The target was a calcium-binding protein from Cyanophyceae, and the sequence shown may be one domain of it. The binder was a nanobody of 122 residues. Computation alone decided whether a substitution was scored as helping, hurting or leaving binding unchanged, and the structures were likewise modelled, not measured. Residue numbers count sequentially along each chain shown, not by an antibody numbering scheme.

Target sequence: MGEDRITDFDIERDIILINRTTFTAIDSGDSFENVFATVTSNNDAATEDAVIVYNTDNGNLFYNQNGSDAGLGSGGVFVTLDNAPVVDADNFSFVG

Starting nanobody: QVQLVESGGGLVQAGGSLRLSCAASGRTDLIYPMGWFRQAPGKERDIVAAINTGDGSTYYADSVKGRFTISRDNAKNTVYLQMNSLKPEDTAVYYCNANLYFRASNIIIISWGQGTQVTVSS

Computed backbone of the complex, before any changes:
Amino acid sequence: MGEDRITDFDIERDIILINRTTFTAIDSGDSFENVFATVTSNNDAATEDAVIVYNTDNGNLFYNQNGSDAGLGSGGVFVTLDNAPVVDADNFSFVG
Amino acid sequence: QVQLVESGGGLVQAGGSLRLSCAASGRTDLIYPMGWFRQAPGKERDIVAAINTGDGSTYYADSVKGRFTISRDNAKNTVYLQMNSLKPEDTAVYYCNANLYFRASNIIIISWGQGTQVTVSS
Repeated sequence: MGEDRITDFDIERDIILINRTTFTAIDSGDSFENVFATVTSNNDAATEDAVIVYNTDNGNLFYNQNGSDAGLGSGGVFVTLDNAPVVDADNFSFVG
Repeated sequence: QVQLVESGGGLVQAGGSLRLSCAASGRTDLIYPMGWFRQAPGKERDIVAAINTGDGSTYYADSVKGRFTISRDNAKNTVYLQMNSLKPEDTAVYYCNANLYFRASNIIIISWGQGTQVTVSS
């Protein structure tokens, strides 16, 4: 899984489309609240149960392939929102 | 990411024509494809037309086939919607969108414009 940087994500107009065929730890029917969590340090991302973890201090989005298990599995940072915007469910769409 | 600016909307009599423009700026190298959607009051936003920025292939909703034409000016990163034989039921806010494909991350960013109003009077 690669990594890109998005320099000017617009919370009013931009949507991150997440394909479950790539992000296989996300089950159809999971609520956003169960899939997504925020942290304020990269180290805390490894201890979160949520599949998508966002570091609000630096804009890193983590894929937590392990779920409630320790660590991130084969996941990690998959994209960085350089402006560290305040994102919510309206900024994500899950398909596949 | 990209910014999308629509223009060309307005009030027109039934049977008339309008041309909408959508100018893209920013990371236009990632765009694949671009499209036009519309939303009438109280309705869902529906696809109108789309153009593949790679090979130029097009898609049209059945309700607009033969009347609307989508095209792209590659040099200006601008997509046009030529709307002919307009009907009152074409009245809506028309939105441009673009899908930005980030291959390294395997994600797509969907960016929307602000919309431009088209009103067709009988």

In the starting model, the nanobody's CDR3 supplied most of the interface. Its backbone hydrogen-bonded with the target backbone at three points: Ala104 with Gly2, Ile108 with Leu17 and Ile110 with Ile15. Framework residue Trp112 added a fourth, with target Arg13. Among the side chains, Phe102 lay against target Asp4 and Ile6, and Ser105 hydrogen-bonded to Asp4 and to the backbone of Asp4 and Phe78. Asn106 touched Thr22, Ile107 met Phe23, Phe78 and Val79, Ile109 met Asp14 and Ile16, and Ser111 hydrogen-bonded to Asp14. Framework residue Gln1 bonded to Asp8 through its backbone, and Gln114 rested on Arg13. This design was the first parent sequence.

Candidate 1

The candidate combined three CDR3 substitutions, F102H, I108M and I110K, and was predicted to diminish binding. The modelled contacts were unchanged: His102 still met target Asp4 and Ile6, while Met108 and Lys110 kept their backbone bonds to Leu17 and Ile15 and their packing on Leu17. One possible reason is that I110K set a charge against a greasy leucine, but the three changes were not separated. The parent sequence stayed as it was.

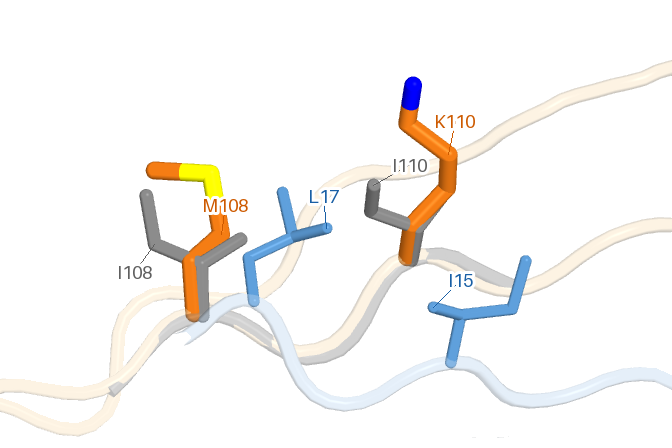
Close-up of I110K and I108M, with old side chains in gray, new ones in orange and target residues Ile15 and Leu17 in blue. These views use one predicted model apiece and draw its polar contacts as dashes; the text follows the consensus of the predictions, so the two can differ.

Candidate 2

S105E and I109L were introduced together in CDR3, and computed binding went down sharply. Ser105 had bonded to target Asp4 and Phe78, and Ile109 had packed against Asp14 and Ile16; the model gave no reliable placement for either replacement. Glutamate would bring a negative charge towards Asp4, a plausible source of repulsion, although I109L may have contributed. Neither substitution was kept.

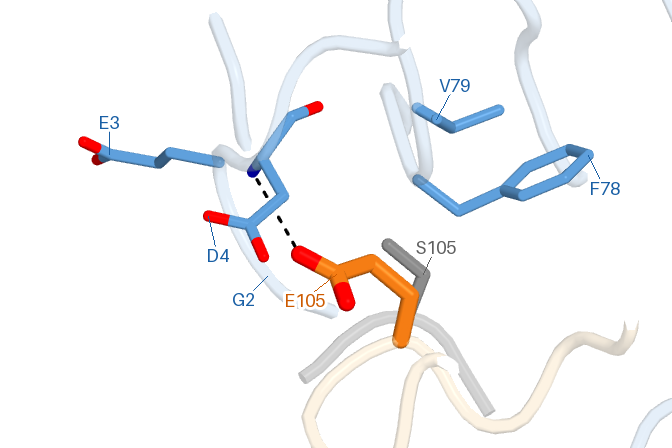
Close-up of S105E, with target residues Gly2, Glu3, Asp4, Phe78 and Val79.

Candidate 3

With S105V, N106R and I108V, all in CDR3, the modelled interface deteriorated. Valine cannot make the side-chain hydrogen bonds that Ser105 made to target Asp4 and Phe78, which may explain part of the loss. Asn106 had touched Thr22 and Ile108 had packed on Leu17, but the new side chains could not be placed reliably, so the shares of the three remained unknown. The parent sequence was retained.

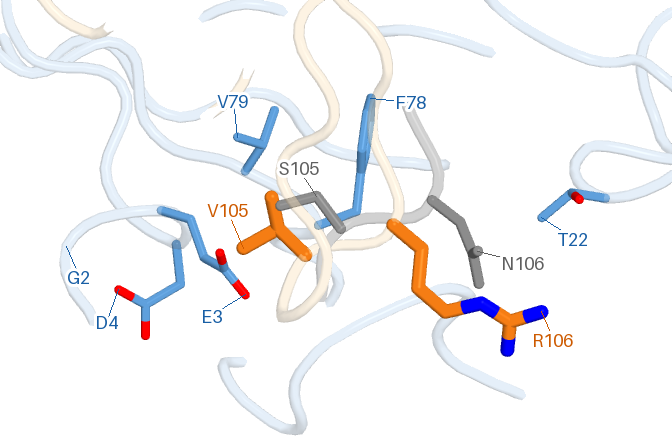
Close-up of S105V and N106R, with target residues Gly2, Glu3, Asp4, Thr22, Phe78 and Val79.

Candidate 4

The pair I107L and I110Q left predicted affinity about level. Leu107 still met target Phe78 and Val79 but exchanged Phe23 for Ile16, one hydrophobic neighbour for another. Gln110 kept the backbone bonding with Ile15 and the contact with Leu17. Preserved greasy packing at 107 probably helped to hold the balance. With no gain predicted, neither substitution was carried forward.

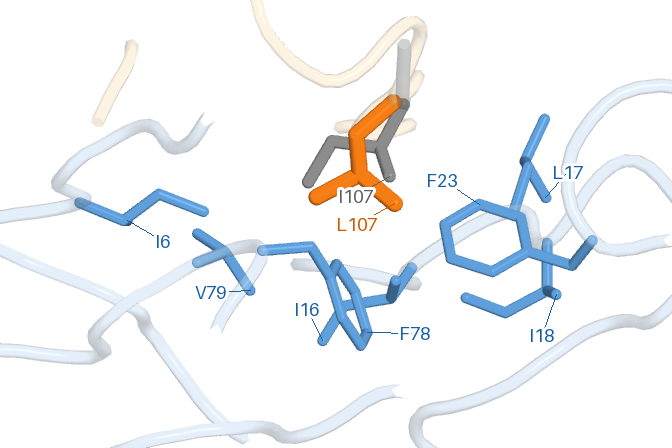
Close-up of I107L, with target residues Ile6, Ile16, Leu17, Ile18, Phe23, Phe78 and Val79.

Candidate 5

I107Y and I110R were tried together, and the predicted effect was strongly negative. Ile107 had sat among target Phe23, Phe78 and Val79, and Ile110 had lain on Leu17; neither new side chain had a dependable modelled position. Both substitutions brought polarity to hydrophobic surroundings, tyrosine a hydroxyl and arginine a full charge, and either could have been costly. The parent sequence did not change.

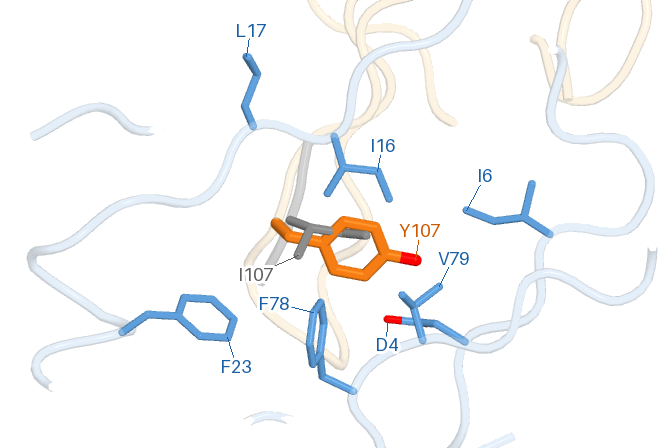
Close-up of I107Y, with target residues Asp4, Ile6, Ile16, Leu17, Phe23, Phe78 and Val79.

Candidate 6

Three CDR3 substitutions, I107F, I108E and I110V, together gave a computed affinity much like the parent's. Phe107 kept target Phe23 and Val79, lost Phe78 and gained Asp4 and Ile6. Glu108 and Val110 preserved the backbone bonds to Leu17 and Ile15. Ser105 gained hydrogen bonds to the backbone of Gly2 and Glu3 but no longer packed on Asp4, and Gln1 gained a side-chain bond to Asp8. These gains and losses may have cancelled out. Nothing was carried forward.

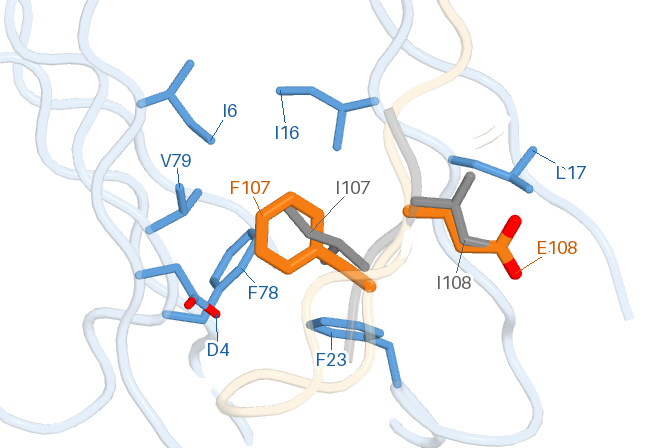
Close-up of I107F and I108E, with target residues Asp4, Ile6, Ile16, Leu17, Phe23, Phe78 and Val79.

Candidate 7

F102E and I108W were predicted to diminish binding by a large margin. Phe102 had covered target Asp4 and Ile6, and Ile108 had packed on Leu17, yet neither replacement settled into a trustworthy pose. Glutamate near Asp4 would place like charges together, which may have hurt; the much bulkier tryptophan was a second suspect. The parent sequence remained in place.

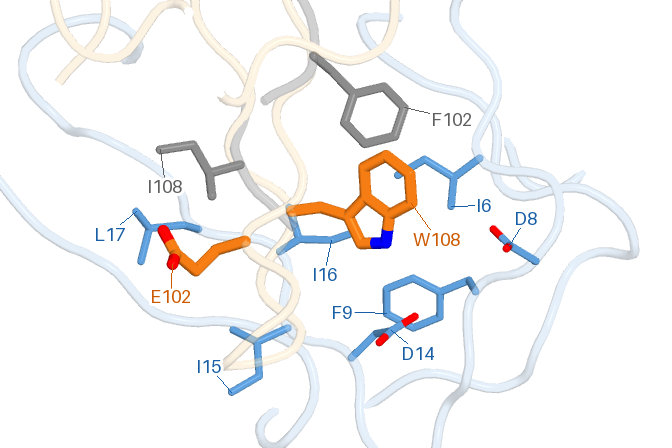
Close-up of I108W and F102E, with target residues Ile6, Asp8, Phe9, Asp14, Ile15, Ile16 and Leu17.

Candidate 8

The substitutions S105G and S111T sent predicted affinity down steeply. Glycine has no side chain, so it could not replace the bonds Ser105 made to target Asp4 and Phe78, a likely part of the cost. Threonine at 111 retained a hydroxyl like the one that had bonded to Asp14, but its position was uncertain in the model, as was that of Gly105. Both serines were kept.

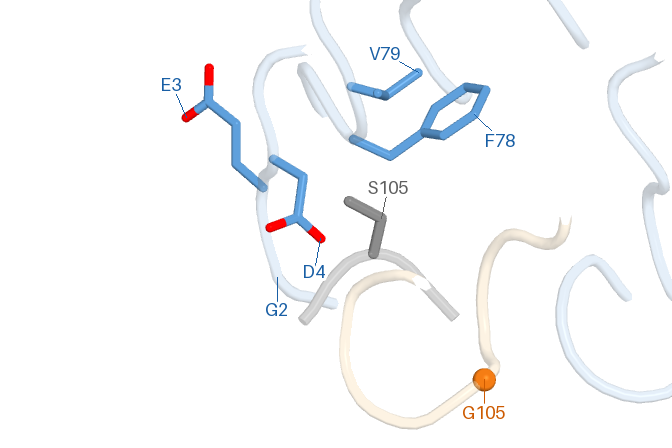
Close-up of S105G, laid onto the pose of the earlier design, with target residues Gly2, Glu3, Asp4, Phe78 and Val79.

Candidate 9

D29S in CDR1 and A104R in CDR3 were together predicted to boost binding. Residue 29 had no steady target contact before or after. Arg104 kept the backbone bonding with target Gly2 and added side-chain packing on Gly2 and Glu3, where its positive charge plausibly suited the acidic glutamate. Elsewhere, the binder's Arg27 gained a hydrogen bond to the backbone of Arg5, and Ser105 packed on Phe78. Both substitutions were carried forward into a new parent sequence.

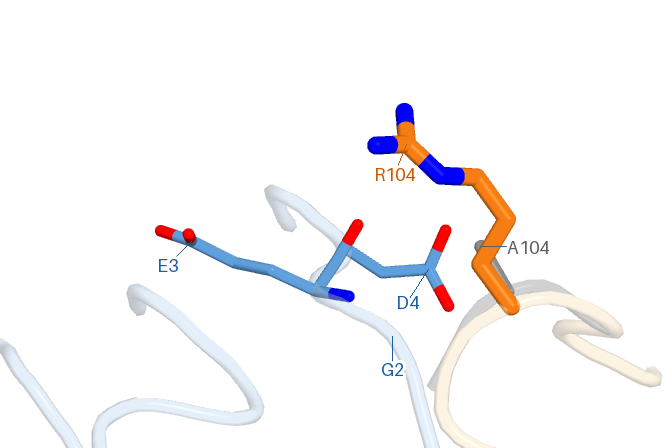
Close-up of A104R, with target residues Gly2, Glu3 and Asp4.

Candidate 10

S105N and S111Y were added to the new parent, and the modelled interface became much worse. Ser105 had bonded to target Asp4 and packed on Asp4 and Phe78, while Ser111 had bonded to Asp14. Asparagine can also form hydrogen bonds, so lost polarity would not explain the result; the greater size of both new side chains might. Neither was confidently placed, and the parent sequence stood.

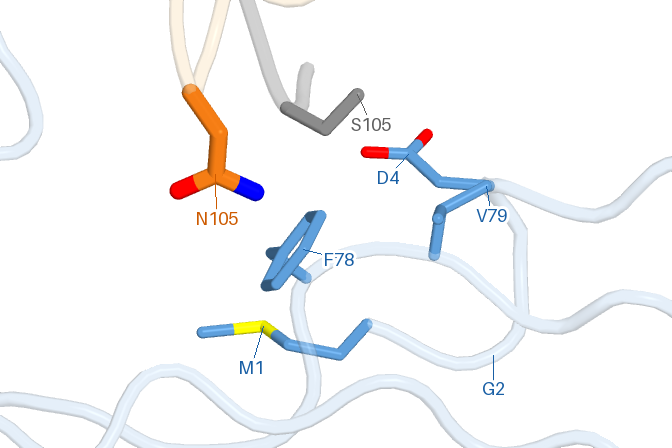
Close-up of S105N, with target residues Met1, Gly2, Asp4, Phe78 and Val79.

Candidate 11

With I108V and I109F, computed binding fell heavily, although this time the modelled contacts survived well. Val108 kept its backbone bonding and packing with target Leu17. Phe109 held on to Ile6 and Asp14 but exchanged Ile16 for Phe9, and Ile107 gained contact with Ile16. The larger aromatic ring may have fitted poorly at 109, though the contact list alone did not account for so large a drop. Neither substitution was adopted.

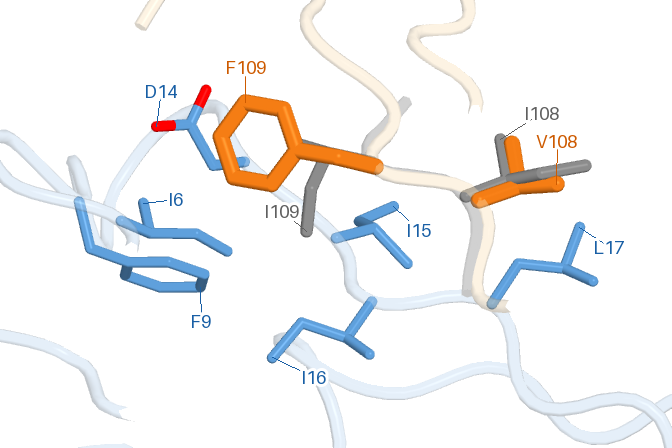
Close-up of I109F and I108V, with target residues Ile6, Phe9, Asp14, Ile15, Ile16 and Leu17.

Candidate 12

R103N and I109W, both in CDR3, had a markedly negative predicted effect. Arg103 had made only slight contact with target Asp4, whereas Ile109 had packed on Ile6, Asp14 and Ile16. The model could not fix either new side chain with confidence. Tryptophan's bulk at 109 was a reasonable suspect, but the loss of arginine's positive charge near Asp4 could not be excluded. The parent sequence was unchanged.

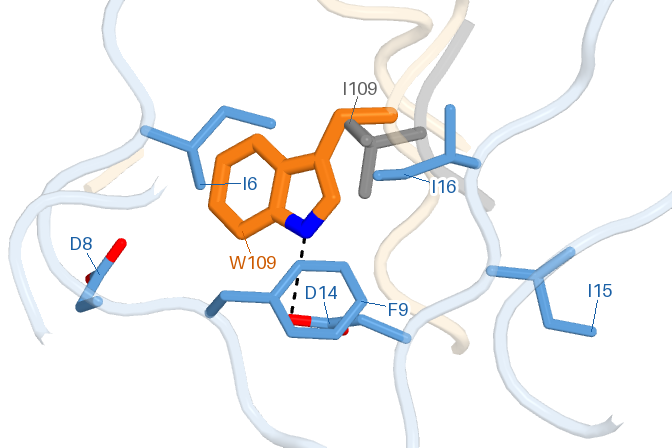
Close-up of I109W, with target residues Ile6, Asp8, Phe9, Asp14, Ile15 and Ile16.

Candidate 13

F102M and I110M, introduced together, raised predicted affinity. Met102 kept its contact with target Asp4 but gave up Ile6, while Met110 preserved the backbone bonding with Ile15 and the packing on Leu17. Arg104 gained a backbone hydrogen bond to Asp4. Both positions stayed hydrophobic, which may have mattered, but the contacts did not clearly explain the gain. Both methionines joined the parent sequence.

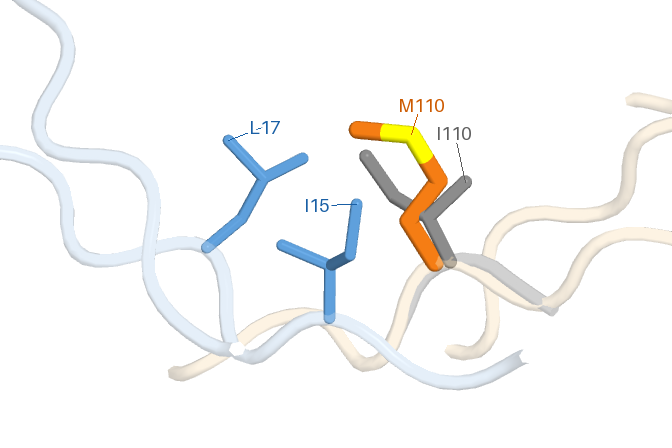
Close-up of I110M, with target residues Ile15 and Leu17.

Candidate 14

The substitutions R27Q in CDR1 and S105L in CDR3 were predicted to weaken binding greatly. Leu105 still packed on target Asp4 and Phe78 but lost both hydrogen bonds to Asp4, one from the backbone and one from the side chain. Arg104 also lost its backbone bonds to Gly2 and Asp4 and its packing on Gly2. Residue 27 shifted from one slight contact, with Arg5, to another, with Gly2. The nonpolar leucine probably could not make up for the missing hydrogen bonds. The parent sequence was kept.

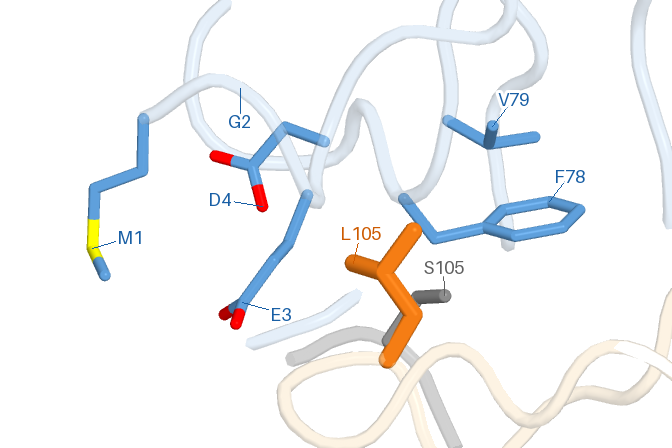
Close-up of S105L, with target residues Met1, Gly2, Glu3, Asp4, Phe78 and Val79.

Candidate 15

I107L, I109V and S111A were tested as a trio, and predicted affinity dropped by a wide margin. The parent residues had met target Phe23, Phe78 and Val79 (Ile107), Ile6, Asp14 and Ile16 (Ile109), and Asp14 (Ser111). None of the replacements had a reliable pose. Alanine lacks the hydroxyl needed for Ser111's hydrogen bond, one likely cost among several possible ones. None of the three was carried forward.

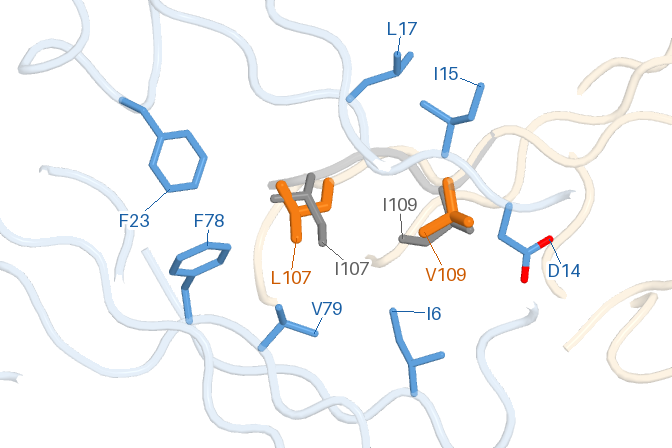
Close-up of I107L and I109V, with target residues Ile6, Asp14, Ile15, Leu17, Phe23, Phe78 and Val79.

Candidate 16

For R104H with S111E, the modelled interface deteriorated severely. His104 kept its backbone bond to target Asp4 but lost the backbone bonding with Gly2 and the side-chain bond to the backbone of Glu3. Glu111 sat near Asp14, where like charges would be expected to repel. Trp112 lost its backbone bond with Arg13, while Asn106 gained contact with Thr22. The damage could not be divided between the two substitutions, and neither was retained.

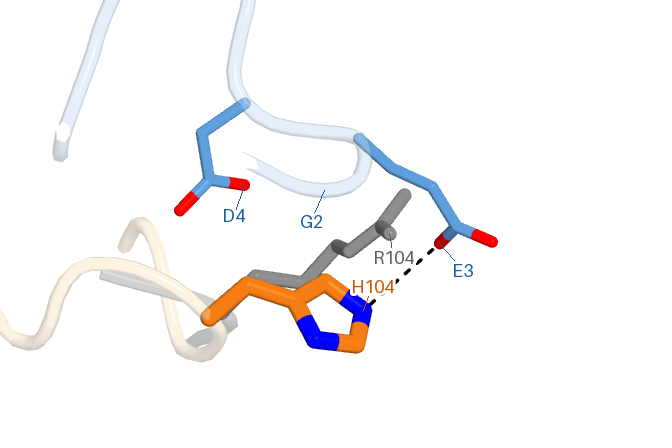
Close-up of R104H, with target residues Gly2, Glu3 and Asp4.

Candidate 17

P33L in CDR1, with I108T and M110L in CDR3, gave a positive predicted effect. Residue 33 had no steady target contact in either model. Thr108 kept the backbone bonding and packing with target Leu17, and Leu110 kept its bonding with Ile15 while adding packing on that residue to its contact with Leu17. Asn106 gained a hydrogen bond to Thr22 and packed on it. The extra hydrophobic contact and hydrogen bond may both have helped. All three substitutions entered the parent sequence.

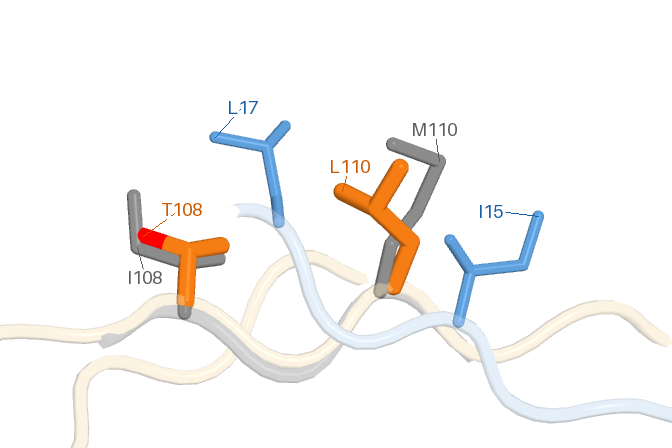
Close-up of M110L and I108T, with target residues Ile15 and Leu17.

Candidate 18

M102S and L110Q were made together, and computed binding went down by a large amount. Ser102 kept only a faint contact with target Asp4, and Gln110 lost the packing on Ile15 while keeping Leu17 and its backbone bonding. Arg104 lost its packing on Glu3 and its backbone bond to Asp4, and Ser105 lost its side-chain bond to Asp4. Replacing two hydrophobic side chains with polar ones probably weakened the packing. The parent sequence therefore stood.

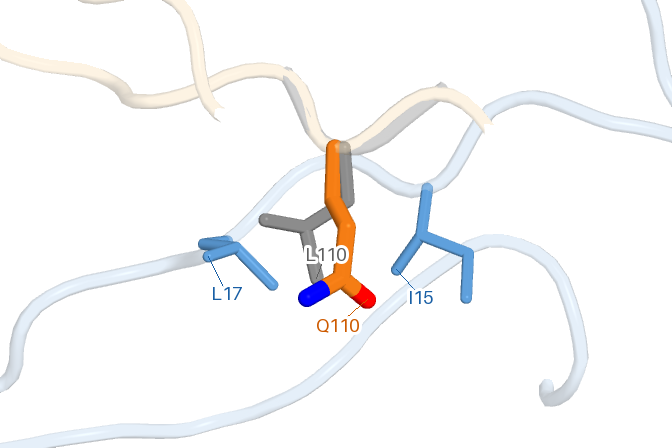
Close-up of L110Q, with target residues Ile15 and Leu17.

The final design

The best design overall was the parent sequence formed at candidate 17, carrying D29S, P33L, F102M, A104R, I108T and I110L relative to the start. Its predicted affinity was far above that of the starting nanobody, and its modelled interface was held with moderate confidence.

Final nanobody: QVQLVESGGGLVQAGGSLRLSCAASGRTSLIYLMGWFRQAPGKERDIVAAINTGDGSTYYADSVKGRFTISRDNAKNTVYLQMNSLKPEDTAVYYCNANLYMRRSNITILSWGQGTQVTVSS

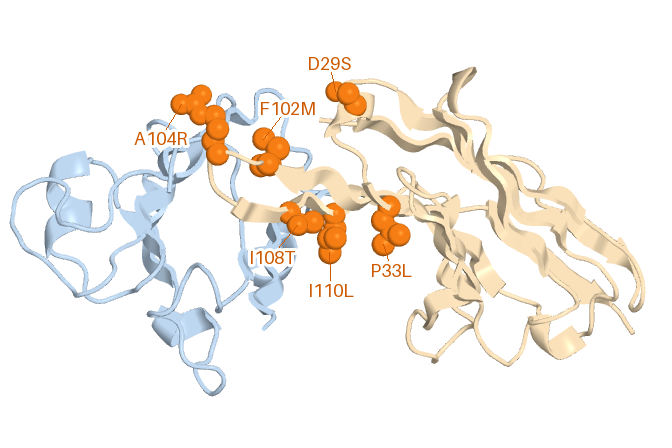
The whole final complex, with the target in pale blue, the binder in pale orange and side chains that differ from the start as orange spheres.

What this target wanted from a binder

The predictions favored a CDR3 that kept its backbone hydrogen bonds to target Gly2, Ile15 and Leu17 and matched each side chain to its surroundings. These lessons remain tentative, because every candidate combined substitutions.

Position 105 favored serine, small and able to hydrogen-bond near Asp4; glutamate, valine, glycine, asparagine and leucine all appeared in candidates that declined. Serine was also favored at 111, beside Asp14, where threonine, tyrosine, alanine and glutamate came with large predicted losses. Position 109 favored isoleucine: leucine, valine, phenylalanine and tryptophan all featured in steep declines.

At 107, the hydrophobic pocket of Phe23, Phe78 and Val79 suited isoleucine. Leucine and phenylalanine were each tolerated in one combination, while tyrosine came with a large loss. At 110, leucine was the best choice found, valine was tolerated, and lysine and arginine were best avoided; glutamine gave mixed results. Position 102 favored methionine over histidine, glutamate or serine in the combinations tried.

Arginine at 104 suited the acidic stretch around Glu3 and Asp4. Threonine at 108 belonged to the best design, although even glutamate was tolerated there once, so that position seemed to depend more on its backbone bonding. The clearest cautions were against negative charge facing Asp4 or Asp14, and against bulky aromatic side chains at 109.